Mutational analysis of a nanobody designed against an AbiEi family antitoxin

The target is a type IV toxin-antitoxin system AbiEi family antitoxin domain-containing protein from Archaea: MSKLKITEEVLKAVESSPFGIASLEVLGSLQLCSFPTLKTTISRLNRAGRIIRVKRGVYSATPVRDPYALAQAIFGGYVGFSGALYLHKLNTEMPFTIIIVTPHLSKTRSFGEYEFRAVALGDRAVGFERLGNCNVSTRAKTLFDCLYLPHYSIEGQKLVEAFSQAKLERKEWKEFEYYVKKFAGKKAAVDMFEVKKLIQRS

The starting nanobody, numbered sequentially along its chain, is: EVQLVESGGGQVETGGSLRLSCQASGSIDDLNAMAWFRQRPGKEREFVATIFNRLGLITYGSSVKGRFTISRDNAKSTVYLQMNSLKPEDTAVYYCYAKSEGGESWGQGTQVTVSS

The two are predicted to dock like this:
């Protein structure tokens, strides 16, 4: 098989992978060429900008097709804060920074126009669900996290307006109260219950 | 128990500005939230603006958003309400409010009157 044909087959394999993201292990299992030739071909494609290395042994087609799927492939975890607001359709603006909540990893990576940030929440890295192709914080957990770490949230007036319009169900408010009682300190908990009252009155 | 004293009310023409002050008897760093409410003639008391100290969250009622600004000065133990582009509908008694772990406190109110 010619060098050009091997290069085309490897590129096609990356592009055909779910979300355009492929591991070196999965590519090797396709037996398109020898493993040394695969590594050389991948290095060549990366230098040419035809694929990008997102972490050790993981490559993405270019341009990035699903930045949320990419963020999860890089960090694990779940989409939180402004990204979760967008994915739950509580905010119409797509964020430049895609935040992944993890138990212990804090790290920032940039790919193209996107900034990807892992935020470590320890034991608070809970309260997520599958939404489409991503793990995403529930609506209740998104509100809690945004109040707990407002630096990663949207502007506070917009946050209150979004949840006023969302009309969270009784079970979702019980879930929010659970996070407040479990994770917020006494002073912050008082504030968060007052925000809940404000949202419910709207 | 926190004591609250409002000042800065008065009479102003439509389109004018006023700045309300609310001085707390102790440090406002210890308060969970400070807010302004108002009671218009014949109406129930309504929310105007809130600053949540620990959360760093500021919110406004829809009728005042873009015209009013809440702020605080911790050194003076004071919260402010800057009211711009005043309308006759803003005529009300304005009340300062504070929330702490020990409970809620209200000021006695200050009258704002906006003439045509």
């Amino acid at each position: 098989m010619s060098k050009l044909k091997i290069t085309e087959e490897v590129l096609k394999a990356v592009e055909s992978s779910p979300f355009g993201i492929a591991s070196l292990e999965v590519l090797g299992s396709l037996q398109l060429c020898s493993f040394p030739t695969l590594k050389t071909t991948i290095s060549r494609l990366n230098r040419a900008g035809r694929i990008i290395r997102v972490k050790r042994g993981v490559y993405s087609a270019t341009p990035v097709r699903d930045p949320y799927a990419l963020a999860q492939a890089i960090f694990g975890g779940y989409v939180g804060f402004s990204g979760a607001l967008y994915l739950h359709k509580l905010n119409t603006e797509m964020p430049f920074t895609i935040i992944i909540v993890t138990p212990h990893l804090s790290k920032t990576r940039s790919f193209g126009e996107y900034e990807f940030r892992a935020v470590a929440l320890g034991d608070r890295a809970v309260g997520f669900e599958r939404l489409g192709n991503c793990n995403v914080s529930t609506r209740a957990k998104t509100l809690f996290d945004c109040l707990y770490l407002p630096h990663y949230s949207i502007e506070g007036q917009k946050l209150v307006e979004a949840f006023s319009q969302a009309k969270l169900e009784r079970k979702e408010w019980k879930e929010f109260e659970y996070y407040v009682k479990k994770f917020a300190g006494k002073k912050a908990a008082v504030d968060m219950f007052e925000v809940k009252k404000l949202i419910q009155r709207s | 128990e926190v004591q609250l004293v409002e000042s800065g009310g008065g009479q102003v023409e439509t389109g004018g500005s006023l700045r309300l002050s609310c001085q707390a008897s102790g440090s406002i760093d210890d308060l969970n939230a400070m807010a302004w409410f108002r009671q218009r003639p014949g109406k129930e008391r309504e929310f105007v603006a809130t600053i949540f100290n620990r959360l760093g969250l500021i919110t406004y009622g829809s009728s005042v958003k873009g015209r009013f600004t809440i702020s605080r000065d911790n050194a003076k133990s004071t919260v402010y309400l800057q009211m711009n582009s005043l309308k006759p509908e803003d005529t009300a008694v304005y009340y300062c409010y504070a929330k702490s772990e020990g409970g809620e406190s209200w000021g006695q109110g200050t009258q704002v009157t906006v003439s045509s």

All structures and mutational effects described here are computational predictions, not experimental measurements.

The first candidate changes leucine 57 to glutamine in the binder's CDR2, and the predicted interface is less stable. Neither version adopts a reliable pose, so contacts cannot explain the difference. The starting design remains the baseline.

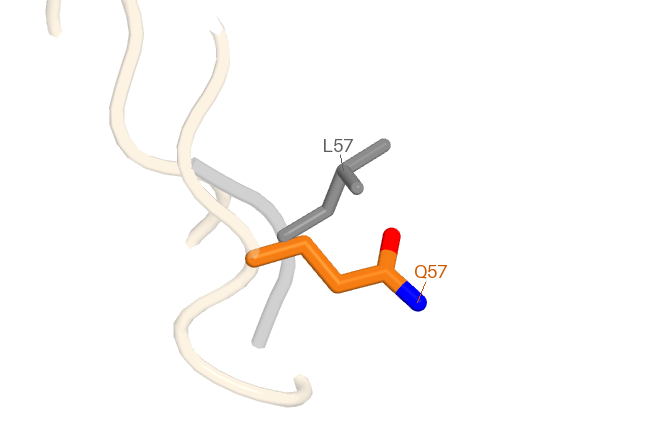
Leucine 57 to glutamine, with the old binder superimposed on the new pose and the old side chain gray, the new orange, and no target residue (blue elsewhere) near enough to draw. Each close-up shows one of several predicted models, with close polar atoms joined by dashes; some don't hold up in repeat predictions, and the text doesn't count them.

Mutating leucine 55 to isoleucine, also in CDR2, yields a tighter predicted binder. A well-defined pose emerges, with Ile55 resting against target Ala188, Asp191 and Met192 and its backbone hydrogen bonding to Asp191. Branching nearer the backbone may suit this patch or steady the loop. This candidate becomes the baseline.

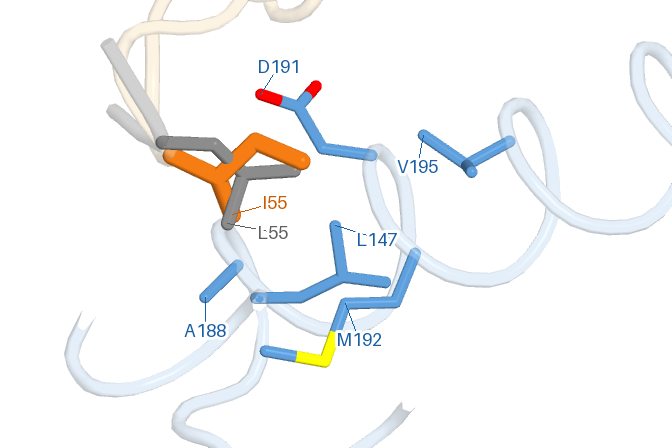
Leucine 55 to isoleucine, with target Leu147, Ala188, Asp191, Met192 and Val195.

Changing phenylalanine 52 to histidine in CDR2 seems to hurt predicted binding greatly. The phenyl ring lies against target Asp191, Glu194, Val195 and Leu198, whereas histidine leaves the pose uncertain. Its smaller, more polar ring is probably a poor partner for the valine and leucine. Phe52 stays.

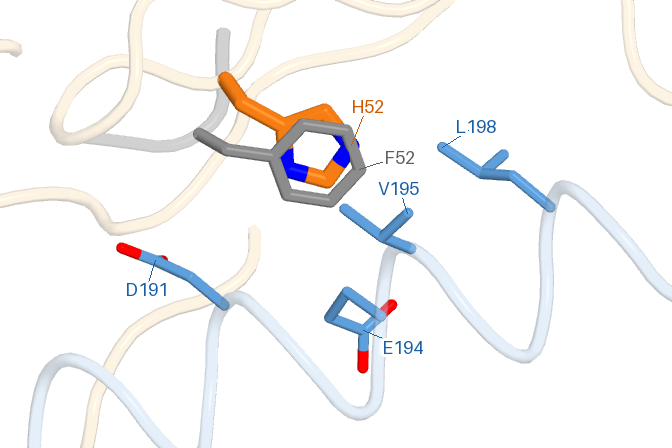
Phenylalanine 52 to histidine, with target Asp191, Glu194, Val195 and Leu198.

The computed effect of arginine 54 to asparagine in CDR2 is favorable. Arginine places a positive charge near target Lys187. Asparagine gives up contact with target Ala188 but still meets Lys187 and Asp191, keeps the backbone hydrogen bond to Asp191 and adds a side-chain bond to it. Reduced repulsion and the new bond plausibly explain the gain, and Asn54 joins the baseline.

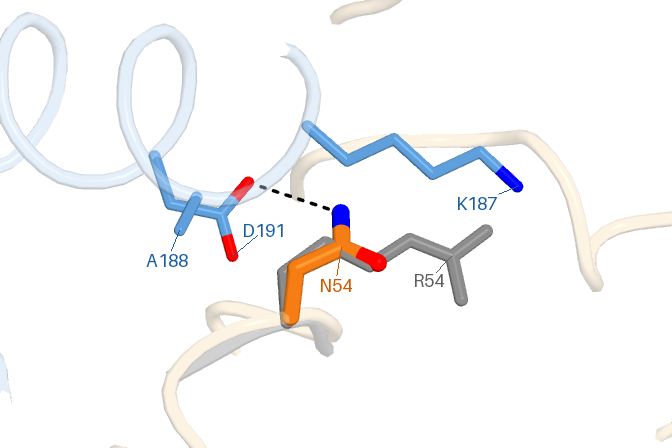
Arginine 54 to asparagine, with target Lys187, Ala188 and Asp191.

After glutamate 104 to isoleucine in CDR3, the modelled interface is far less stable. Glu104 sits near the like charge of target Glu194, yet replacing it leaves no dependable pose. The contacts do not account for this, and the mutation is discarded.

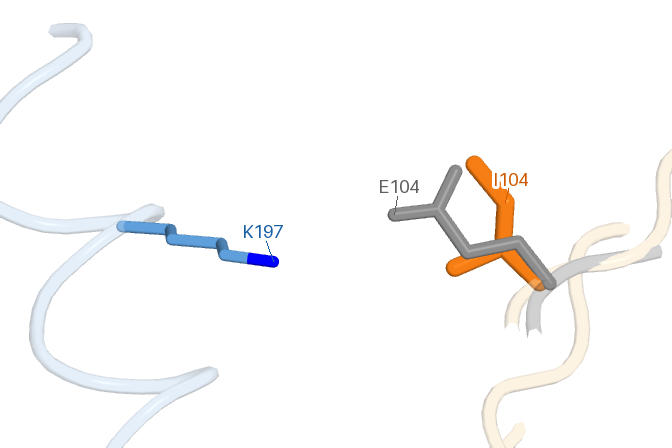
Glutamate 104 to isoleucine, with the variant superimposed on the earlier pose beside target Lys197.

Combining leucine 57 to serine with threonine 59 to leucine in CDR2 yields a much looser predicted binder. In the baseline, Leu57 touches target Gly156 and Thr59 hydrogen bonds to target Gln157. The candidate has no settled pose. Either lost interaction could be responsible, and neither mutation is kept.

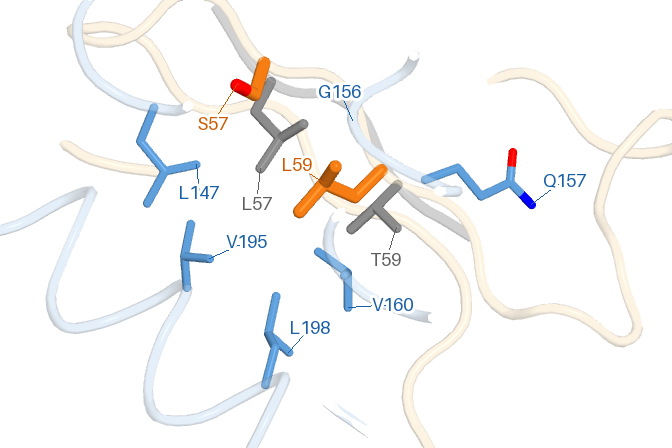
Leucine 57 to serine and threonine 59 to leucine, with target Leu147, Gly156, Gln157, Val160, Val195 and Leu198.

The single change of threonine 59 to aspartate also appears very harmful in the prediction. The hydrogen bond to target Gln157 disappears along with any reliable pose. A carboxylate is probably costly to bury near hydrophobic target Val160 and Leu198. The baseline stands.

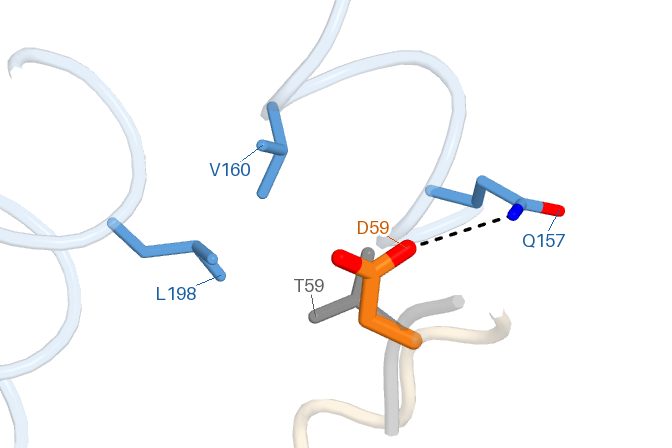
Threonine 59 to aspartate, with target Gln157, Val160 and Leu198.

Glycine 56 to aspartate in CDR2 has a favorable predicted effect. Glycine makes no consistent target contact, and aspartate only grazes target Pro150. Elsewhere, binder Lys99 no longer lies close to the like charge of target Lys197. The benefit may therefore be indirect, through a shift in the loop or pose. Asp56 is carried forward.

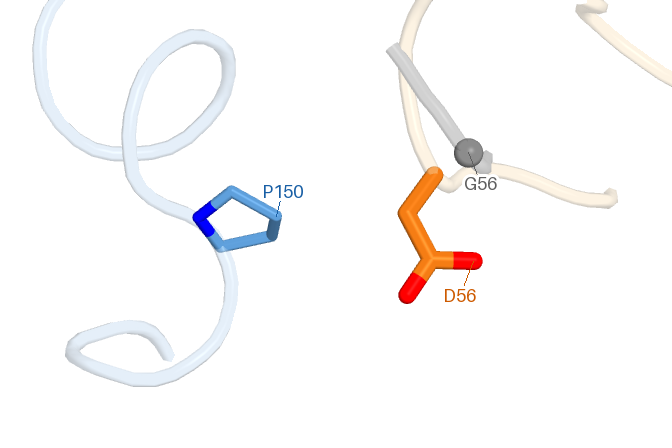
Glycine 56 to aspartate, with target Pro150.

With isoleucine 58 changed to glutamine in CDR2, the interface is predicted to be less stable. Isoleucine brushes target Gln157, and glutamine brushes both it and Gly156. Binder Asp56 and Leu57 gain packing, but binder Asn32 loses its hydrogen bonds to target Lys187 and Asp191, as does binder Tyr97 to target Glu194. These distant losses likely outweigh the gains, and Ile58 is retained.

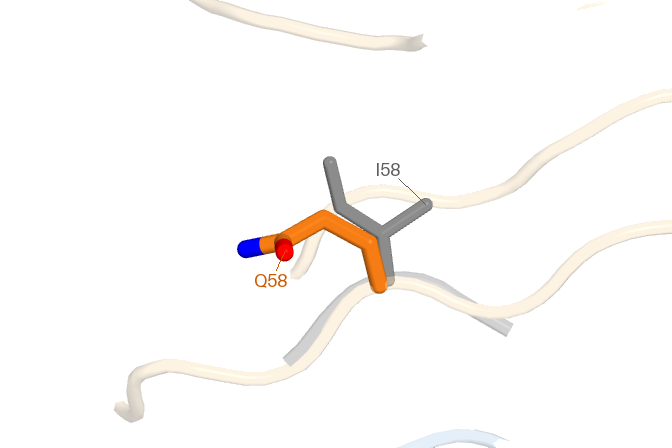
Isoleucine 58 to glutamine, with no target residue near enough to draw.

Mutating leucine 31 to isoleucine in CDR1 gives a looser binder in the model. Neither side chain steadily engages the target. Although binder Leu57 gains contact with target Val195, binder Phe52, Tyr97 and Lys99 lose interactions with target Leu198, Glu194 and Val190, respectively. Leu31 may help position these residues, and it stays.

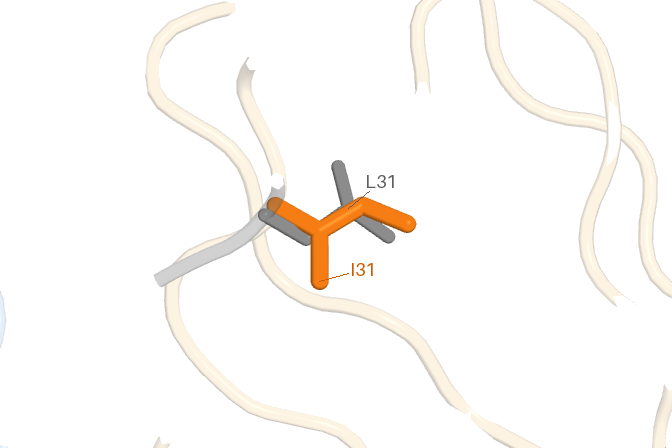
Leucine 31 to isoleucine, with no target residue near enough to draw.

Changing glutamate 101 to isoleucine in CDR3 seems to do little to predicted binding. Contact with target Lys186 gives way to a marginal one with Val190, while binder Leu57 reaches target Val195 and binder Phe52 leaves target Leu198. These exchanges may cancel, and the baseline is unchanged.

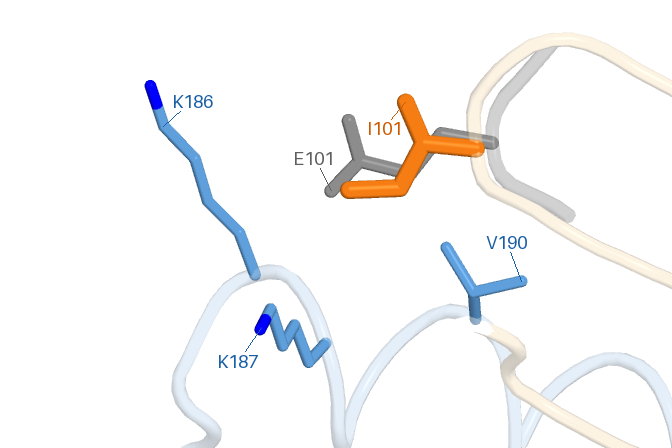
Glutamate 101 to isoleucine, with target Lys186, Lys187 and Val190.

The computed effect of glutamate 101 to leucine is likewise neutral. Leucine preserves the contact with target Lys186 and adds Val190, and binder Leu57 again meets target Val195. Extra hydrophobic contact apparently earns little here, so Glu101 remains.

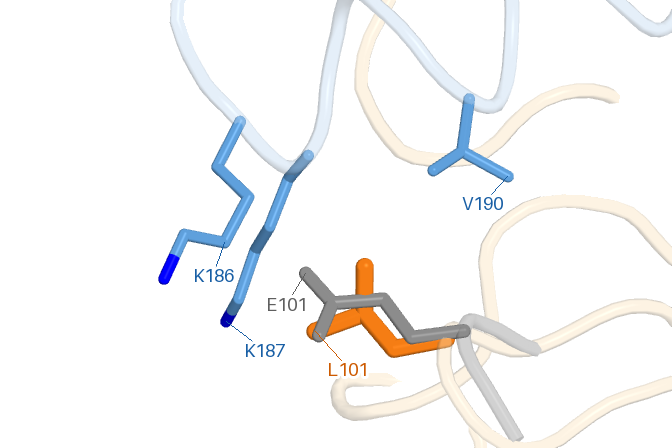
Glutamate 101 to leucine, with target Lys186, Lys187 and Val190.

After aspartate 30 to glutamate in CDR1 together with threonine 59 to valine, the predicted interface is more stable. Asp30 skims target Lys187, whereas Glu30 has no persistent contact. Thr59, by now only lightly touching target Gln157, Val160 and Leu198, gives way to a valine seated against the latter pair. Swapping a hydroxyl for a methyl suits that hydrophobic surface, although neither mutation is tested alone. Both enter the baseline.

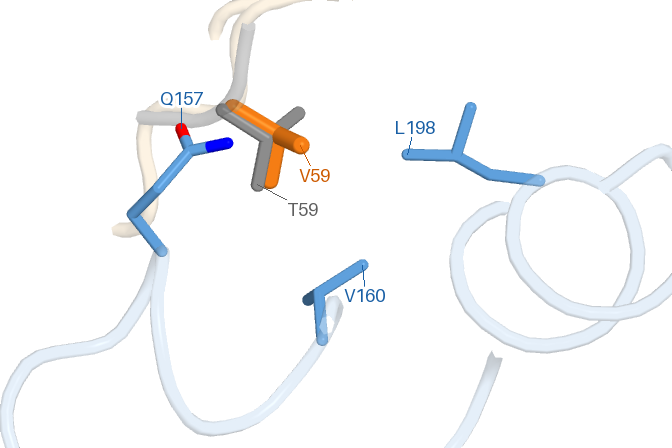
Threonine 59 to valine, with target Gln157, Val160 and Leu198.

Glutamate 101 to leucine, applied to this new baseline, yields a binder predicted to be about equivalent. Glutamate's faint contacts with target Lys186, Lys187 and Val190 become firmer packing on Lys186 alone. Binder Asp29 gains a backbone hydrogen bond to target Lys187 and binder Leu57 meets target Val160, but binder Asn53 and Asn54 each lose a bond to target Asp191, and binder Phe52 parts from target Leu198. The mutation is not adopted.

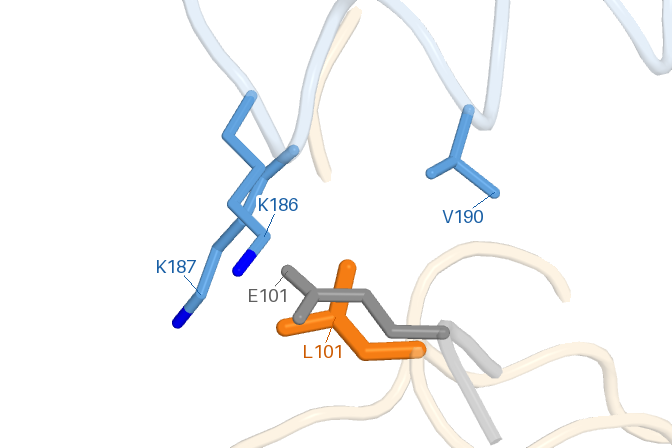
Glutamate 101 to leucine in the updated baseline, with target Lys186, Lys187 and Val190.

Pairing valine 59 to isoleucine with lysine 99 to serine in CDR3 seems to hurt severely in the model. Ile59 keeps valine's contacts and adds target Gln157, but Ser99 loses lysine's hold on target Val190 and Glu194. Hydrogen bonds from binder Asn32 and Asn54 to target Asp191, and from binder Tyr97 to target Glu194, also vanish. Shortening the lysine is a plausible cause, but the pairing prevents attribution. Both are rejected.

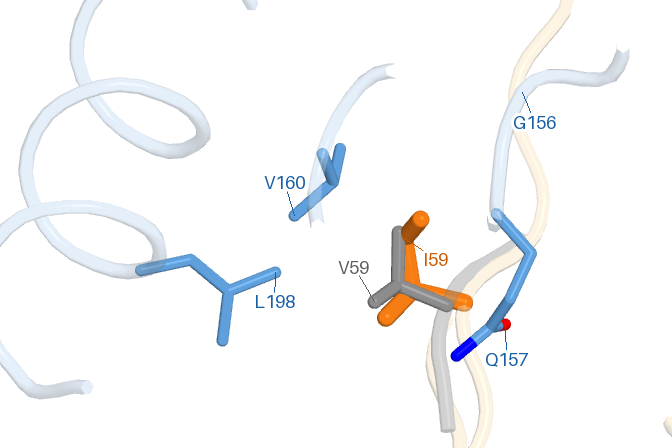
Valine 59 to isoleucine, with target Gly156, Gln157, Val160 and Leu198.

The predicted effect of lysine 99 to tryptophan is strongly detrimental. Tryptophan still contacts target Val190 and Glu194, and binder Leu57 and Tyr60 gain packing. However, binder Asn53 and Tyr97 lose their hydrogen bonds to target Asp191 and Glu194. The bulky, neutral ring may displace these partners while forfeiting lysine's attraction to an acidic surface. Lys99 is kept.

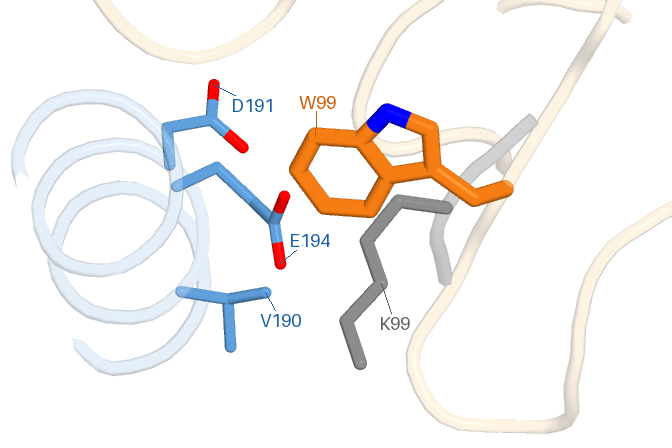
Lysine 99 to tryptophan, with target Val190, Asp191 and Glu194.

Following glutamate 104 to tryptophan, the computed interface is less stable. The like-charge approach to target Glu194 is gone, but tryptophan finds no steady contact. As with isoleucine, the contacts offer no clear reason, though glutamate may support the CDR3 conformation. The baseline holds.

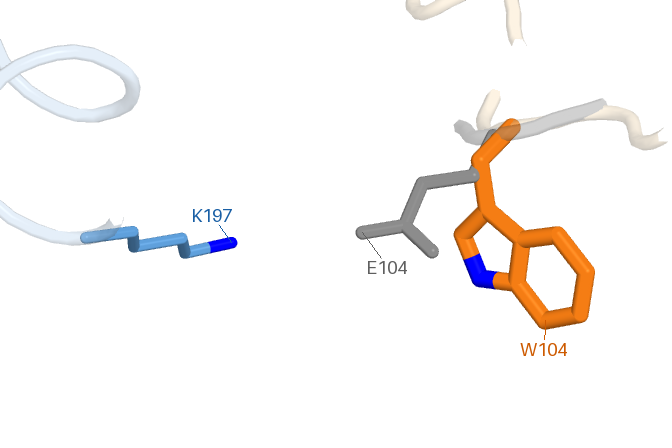
Glutamate 104 to tryptophan, with target Lys197.

Serine 100 to methionine in CDR3 gives a binder predicted to match the baseline closely. Serine just reaches target Val190, while methionine makes no lasting contact, so its added length seems unused. Binder Leu57 gains target Val160 and binder Phe52 loses target Leu198. Ser100 stays.

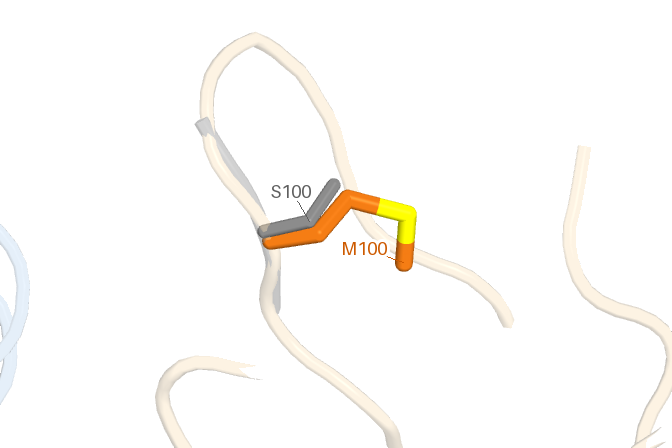
Serine 100 to methionine, with no target residue near enough to draw.

The best design therefore carries Glu30, Asn54, Ile55, Asp56 and Val59. It has a confidently modelled interface and is predicted to bind far better than the starting nanobody. Its sequence is: EVQLVESGGGQVETGGSLRLSCQASGSIDELNAMAWFRQRPGKEREFVATIFNNIDLIVYGSSVKGRFTISRDNAKSTVYLQMNSLKPEDTAVYYCYAKSEGGESWGQGTQVTVSS

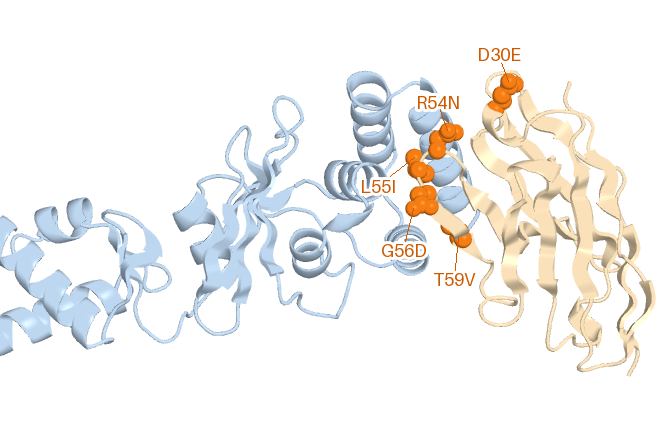
The final complex, with the target pale blue, the binder pale orange and side chains that differ from the start as orange spheres.

The predictions favor a binder that surrounds target Asp191 with hydrogen bonds, supplied here by Asn32, Asn54 and the backbone of residues 53 to 55. Beside this polar center, they favor hydrophobic side chains: isoleucine at 55 against target Ala188 and Met192, phenylalanine at 52 against Val195 and Leu198, and probably valine at 59 against Val160 and Leu198. Binder Tyr97 and Lys99 engage target Glu194. The framework extends the interface, with binder Phe47 on target Leu198, Phe37 on Arg201, the Tyr60 backbone bonded to Gln157, and Lys65 in a salt bridge with Glu161.

Within the binder, the predictions also favor aspartate at 56 and retaining Leu31, Ile58 and Glu104, despite their sparse contacts, while the substitutions tried at 100 and 101 matter little. They disfavor arginine at 54 beside target Lys187, histidine at 52, aspartate at 59, tryptophan at 99, and added packing that comes at the expense of the hydrogen bond between binder Tyr97 and target Glu194.